# Interface mutations in a minibinder against FliS

The target was the flagellar secretion chaperone FliS from Erwiniaceae.

Target sequence: MYDNDTHGSYDYQSADLERQVATATPHQLVLIMFNGLMDELIRAKSHIQAKRYAQKAQSINRCIDILNALSSALNYEQGGELAKTLASLYDYCVRCLYEASHQLSVDKVSEVERLLGEIEAGWREMAQ

Starting binder sequence: MKEWPFRQFALFKEFVEANIEEMTEELKEAIQSWLDIVLEKAKEQGIDPEELERDYNEVSELLQ

All structures and binding outcomes described here were computed predictions, not measurements.

## Binder helix 1 and the surface around target Glu118

Trial 1 made Gln8Ile in helix 1 of the starting binder, the initial working design. Gln8 had rested against target Glu118 and hydrogen-bonded to both its side chain and backbone. The mutation was predicted to be very harmful and was dropped. No reliable binding mode emerged, probably because the isoleucine side chain cannot form those hydrogen bonds.

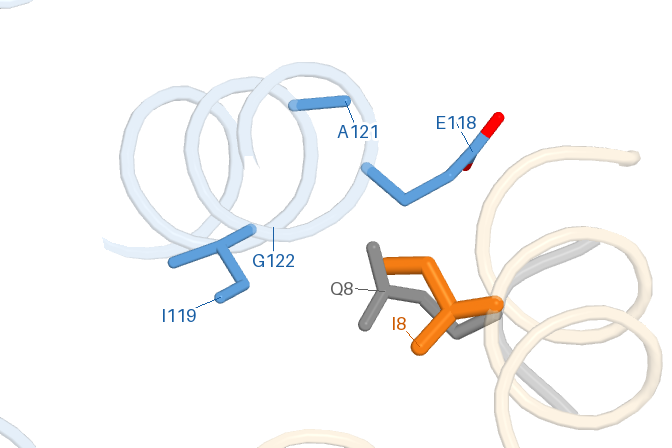
Gln8Ile beside target Glu118, Ile119, Ala121 and Gly122, with the old side chain gray, the new one orange and target residues blue. Dashes in these pictures mark polar contacts in a single prediction; the text goes by what most predictions agree on, which may be fewer bonds.

Trial 2, Phe15His, changed a helix 1 ring that lay against target Tyr92 and Leu115. It was predicted to be harmful and was not kept. The binder's placement became uncertain, suggesting that a smaller, more polar ring suited this hydrophobic patch less well.

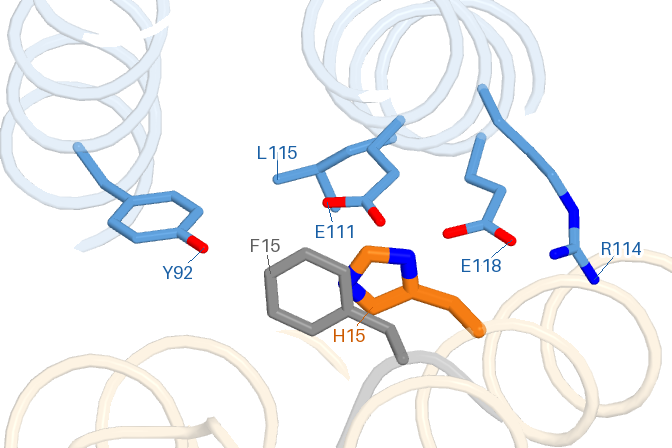
Phe15His with target Tyr92, Leu115 and nearby residues.

Trial 3 introduced Phe12Arg/Glu14Ala in the same helix. Phe12 had contacted target Leu115 and Glu118, while Glu14 formed a salt bridge with target Arg114. Predicted to be very harmful, the pair was discarded. The complex could not be modelled with confidence. Putting a charge against leucine and removing a salt bridge were both plausible costs, but this trial could not separate them.

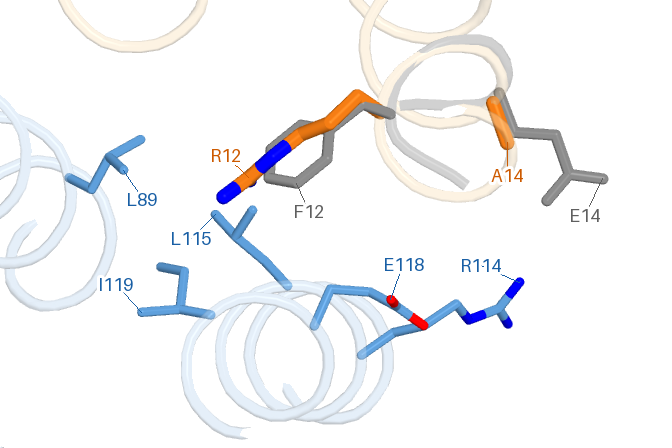
Phe12Arg/Glu14Ala laid onto the earlier design's pose, near target Arg114, Leu115 and Glu118.

## Binder helix 2, alone and with helix 1

Trial 4 tested Glu26Thr in helix 2, where the glutamate only grazed target Ser88. The change was predicted to be harmful, so Glu26 stayed. The variant had no dependable pose, which so faint a contact did not explain. Threonine's lower preference for helices may have contributed.

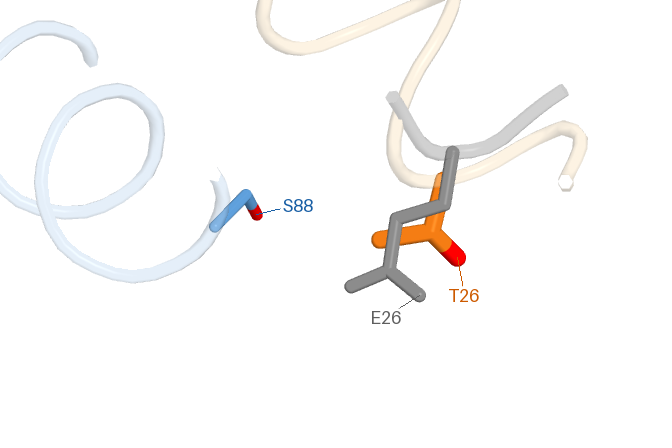
Glu26Thr beside target Ser88.

In trial 5, Lys41Glu reversed the charge of a helix 2 residue that leaned on target Met126. The reversal was predicted to be harmful and was set aside. Docking was uncertain. Glutamate offers less hydrocarbon to a methionine than lysine does, and nearby target Glu125 may have repelled it.

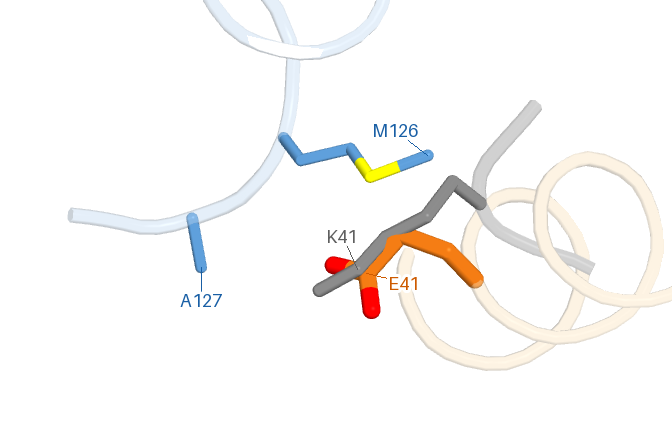
Lys41Glu beside target Met126 and Ala127.

Trial 6 altered both helices with Gln8Met/Trp34Leu. Gln8 had hydrogen-bonded to target Glu118, and Trp34 had spanned target Leu82, Thr85, Leu86, Ile119, Gly122 and Met126. The combination was predicted to be severely harmful and went no further. No trustworthy interface remained to inspect. Methionine lacks glutamine's amide and leucine fills much less space than tryptophan, so either loss could have been responsible.

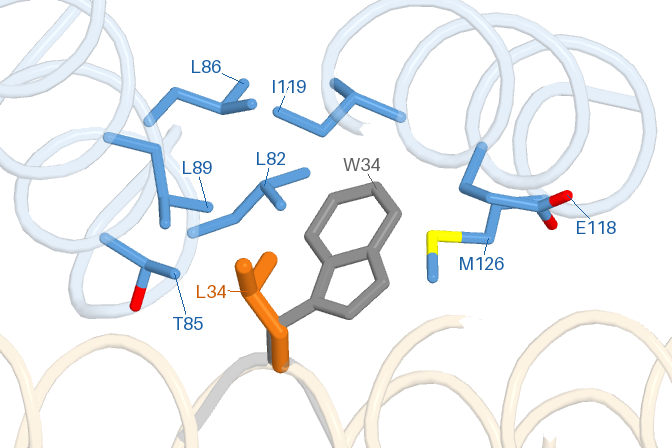
Trp34Leu laid onto the earlier design's pose, among target Leu82, Thr85, Leu86, Ile119 and Met126.

Trial 7 was Asn19Arg/Val38Leu. Asn19 in helix 1 had hydrogen-bonded to target Glu111, and Val38 in helix 2 had brushed target Met126. This pair was predicted to be very harmful, leaving the starting sequence as the working design. The binder could not be placed reliably. Arginine might have complemented the glutamate's charge, but one or both larger side chains may have fitted poorly.

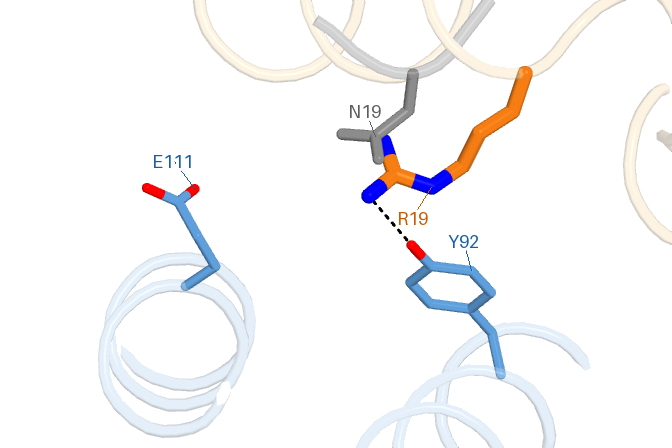
Asn19Arg beside target Tyr92 and Glu111.

## The binder's N-terminus and helix 1

Trial 8 made Met1Ser in the N-terminal loop, where methionine had no consistent contact with the target. It was predicted to be helpful, and Ser1 entered the working design. The serine lightly touched target Glu125, and binder Ile37 gained contact with target Glu81. These small shifts did not clearly explain the gain.

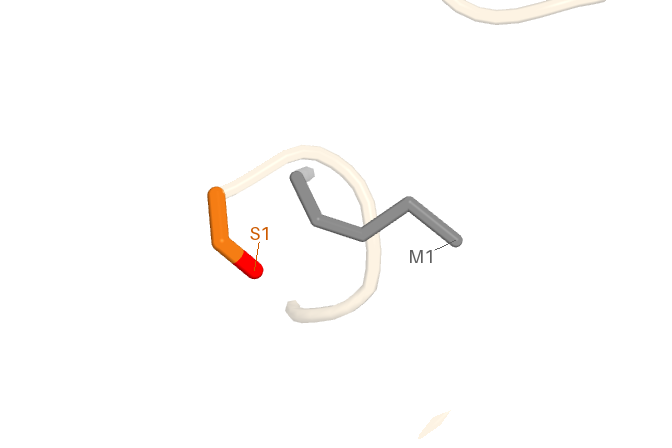
Met1Ser with the old binder laid onto the new pose and no target residue close enough to draw.

Trial 9, Phe12Glu, replaced the ring that sat against target Leu115 and Glu118. The mutation was predicted to be highly harmful and was rejected. It gave no credible binding mode. The likely costs were lost hydrophobic packing and a negative charge close to target Glu118.

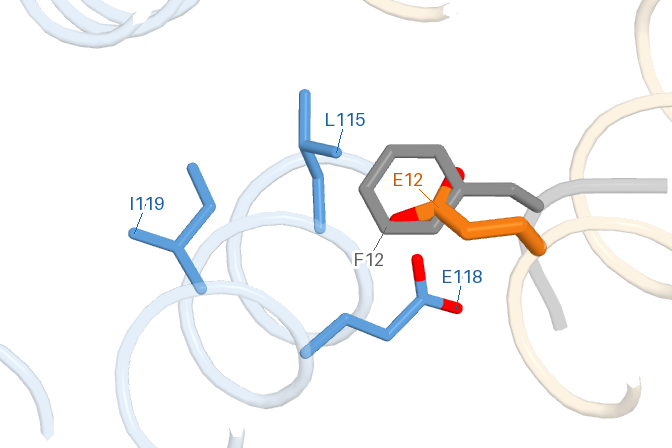
Phe12Glu near target Leu115, Glu118 and Ile119.

Trial 10 introduced Ala18Glu/Asn19His in helix 1. Ala18 had lacked a steady partner, and Asn19 only skimmed target Glu111 in the working design. Together the mutations were predicted to be helpful, and both were carried forward. Glu18 formed a salt bridge with target Arg114, while His19 rested against target Glu111. The charge pairing, the ring's broader surface or both could have supplied the benefit.

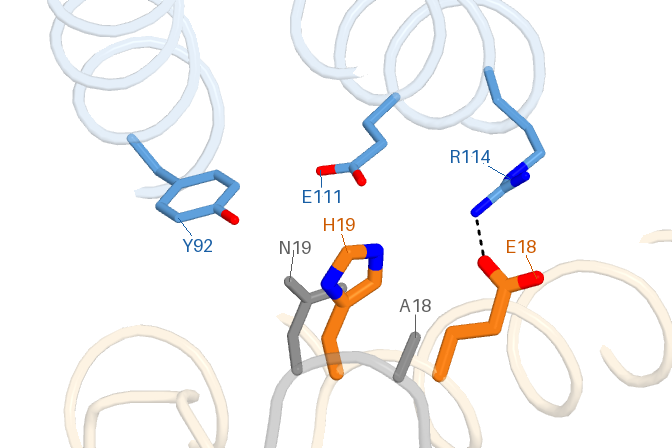
Ala18Glu/Asn19His with target Tyr92, Glu111 and Arg114.

In trial 11, Phe12Ala put a methyl group in place of the side chain contacting target Leu115 and Glu118. This was predicted to be very harmful, and Phe12 was retained. The pose was unreliable even though alanine added no charge, suggesting that the ring's bulk mattered in itself.

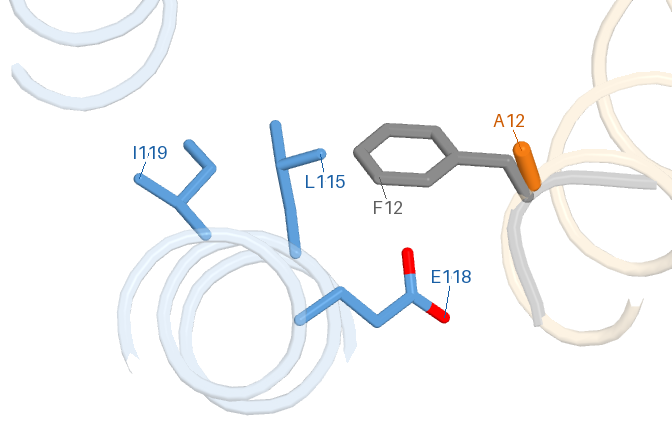
Phe12Ala laid onto the earlier design's pose, near target Leu115, Glu118 and Ile119.

## The flanks at target Glu81 and Glu111

Trial 12 tested Ile37Lys in helix 2, where isoleucine touched target Leu82 and Met126. The mutation was predicted to be very helpful and joined the working design. Lys37 kept those partners and also reached target Glu81. Its hydrocarbon stem probably preserved the packing while its positive tip suited the acidic neighbour, although no salt bridge was seen.

Elsewhere, binder Gln8, Leu11 and Phe15 gained packing against target Glu118, Leu115 and Glu111, respectively. Binder Trp4 lost contact with target Met126, Glu18 lost its salt bridge to target Arg114, and Gln45 lost its hydrogen bond to the backbone of target Glu125. Some of the benefit may therefore have come from a wider resettling.

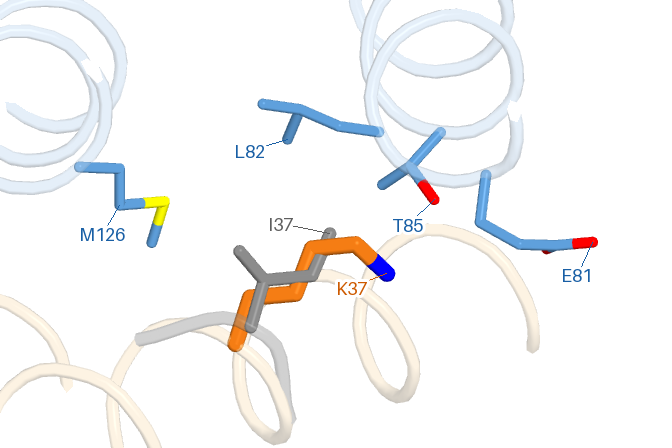
Ile37Lys among target Glu81, Leu82, Thr85 and Met126.

Trial 13, His19Asn, restored the starting residue where histidine now both packed against and hydrogen-bonded to target Glu111. The reversion was predicted to be very harmful, so His19 remained. Asparagine kept the hydrogen bond but lost the packing, while binder Lys41 gained a hydrogen bond to the backbone of target Gln128. This single change suggested that, in this background, the ring supplied something a hydrogen bond alone did not.

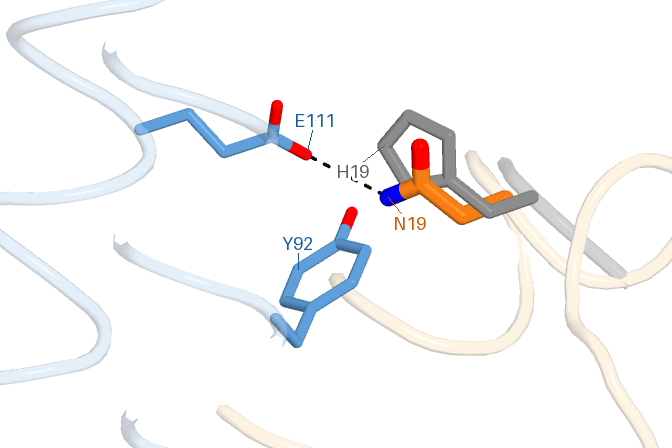
His19Asn beside target Tyr92 and Glu111.

## The middle of binder helix 1 and the turn into helix 2

Trial 14 combined Phe12Val/Glu26Gln. Phe12 had lain against target Leu115, and Glu26 had made only glancing contact with target Ser88. The pair was predicted to be strongly harmful and was not adopted. No convincing complex was obtained. Valine's small size fitted the pattern of the other Phe12 replacements, though an effect of Glu26Gln could not be excluded.

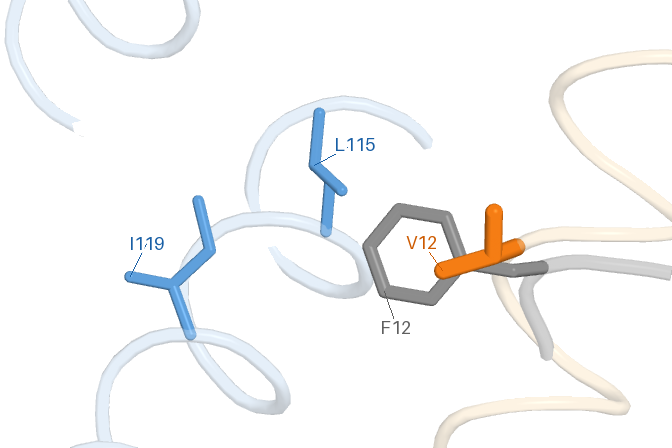
Phe12Val beside target Leu115 and Ile119.

In trial 15, Gln8Asn shortened the side chain that touched target Glu118 and hydrogen-bonded to its backbone and side chain. It was predicted to be very harmful, and Gln8 was kept. The binder's position was left in doubt. Asparagine carries the same amide with one less methylene, so the site probably required reach as well as hydrogen bonding.

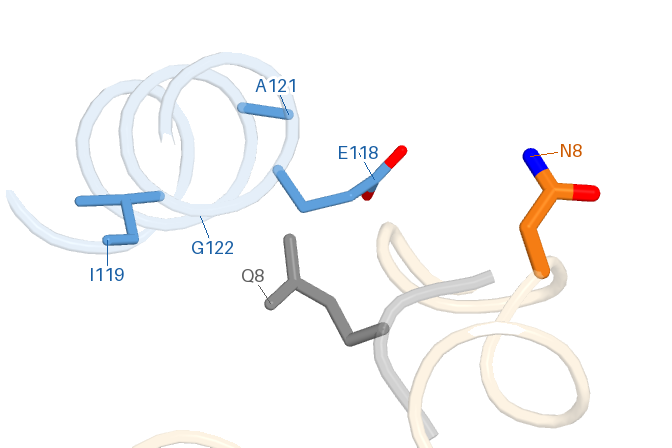
Gln8Asn laid onto the earlier design's pose, near target Glu118, Ile119, Ala121 and Gly122.

Trial 16 made Leu11Phe/Thr24Asp. Leu11 in helix 1 had contacted target Arg114, Leu115 and Glu118, while Thr24, in the loop before helix 2, had no lasting target contact. The pair was predicted to be helpful, and both mutations were kept. Phe11 covered the same target residues, and Asp24 formed a salt bridge with target Arg95.

Binder Glu26 also gained a hydrogen bond to target Ser88, Trp34 reached target Trp123, and Lys41 hydrogen-bonded to the backbone of target Gln128, while Phe15 lost contact with target Glu111. The larger ring and the new charge pair were both reasonable explanations, but neither was tested alone.

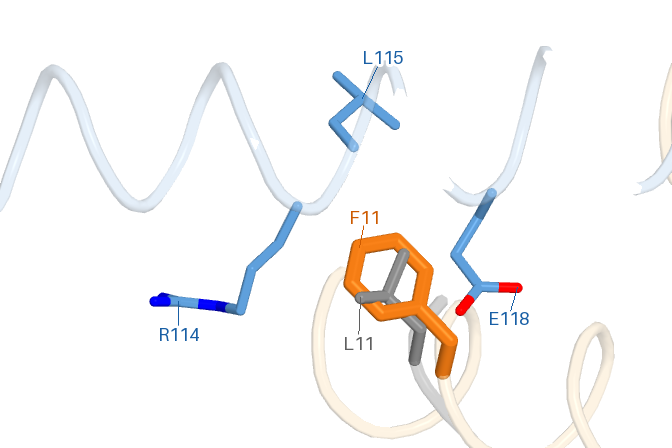
Leu11Phe against target Arg114, Leu115 and Glu118.

## The interface as a whole

The best design carried Met1Ser/Leu11Phe/Ala18Glu/Asn19His/Thr24Asp/Ile37Lys. It was predicted to be far better than the starting binder, and its interface was modelled with confidence.

Final binder sequence: SKEWPFRQFAFFKEFVEEHIEEMDEELKEAIQSWLDKVLEKAKEQGIDPEELERDYNEVSELLQ

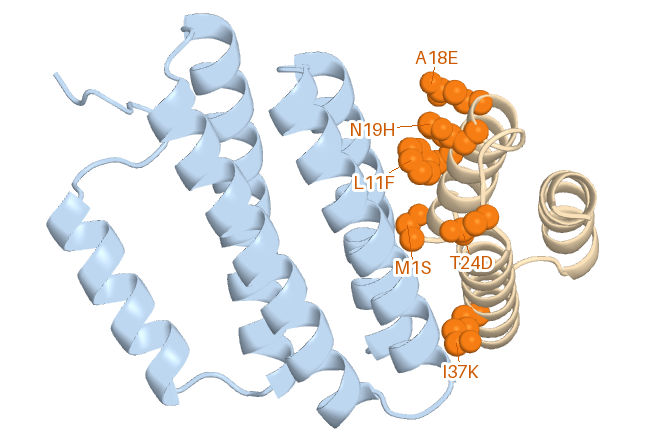
The whole final complex, with the target pale blue, the binder pale orange and side chains that differ from the start as orange spheres.

The predictions favored a binder with an aromatic centre: Phe12 and Phe15 against target Leu115, with Phe15 also covering target Tyr92. Binder Trp34 spread across the target surface around Leu86, Ile119 and Met126, although it was never mutated alone. Beside this centre, they favored a full-length glutamine at binder position 8 to hydrogen-bond with target Glu118, and histidine at position 19 facing target Glu111.

At the edges, the predictions favored lysines at binder positions 37 and 41, whose long stems met target Met126 near acidic residues. They also preferred glutamate to threonine at position 26 and serine to methionine at position 1. Binder Phe11 and Asp24 were supported only as a pair, and the value of Glu18 was unclear, since it ended near the like charge of target Glu111. The changes to avoid in the binder were small or charged residues at position 12, a more polar ring at 15, a shorter or nonpolar side chain at 8, a return to asparagine at 19, and an acid at 41.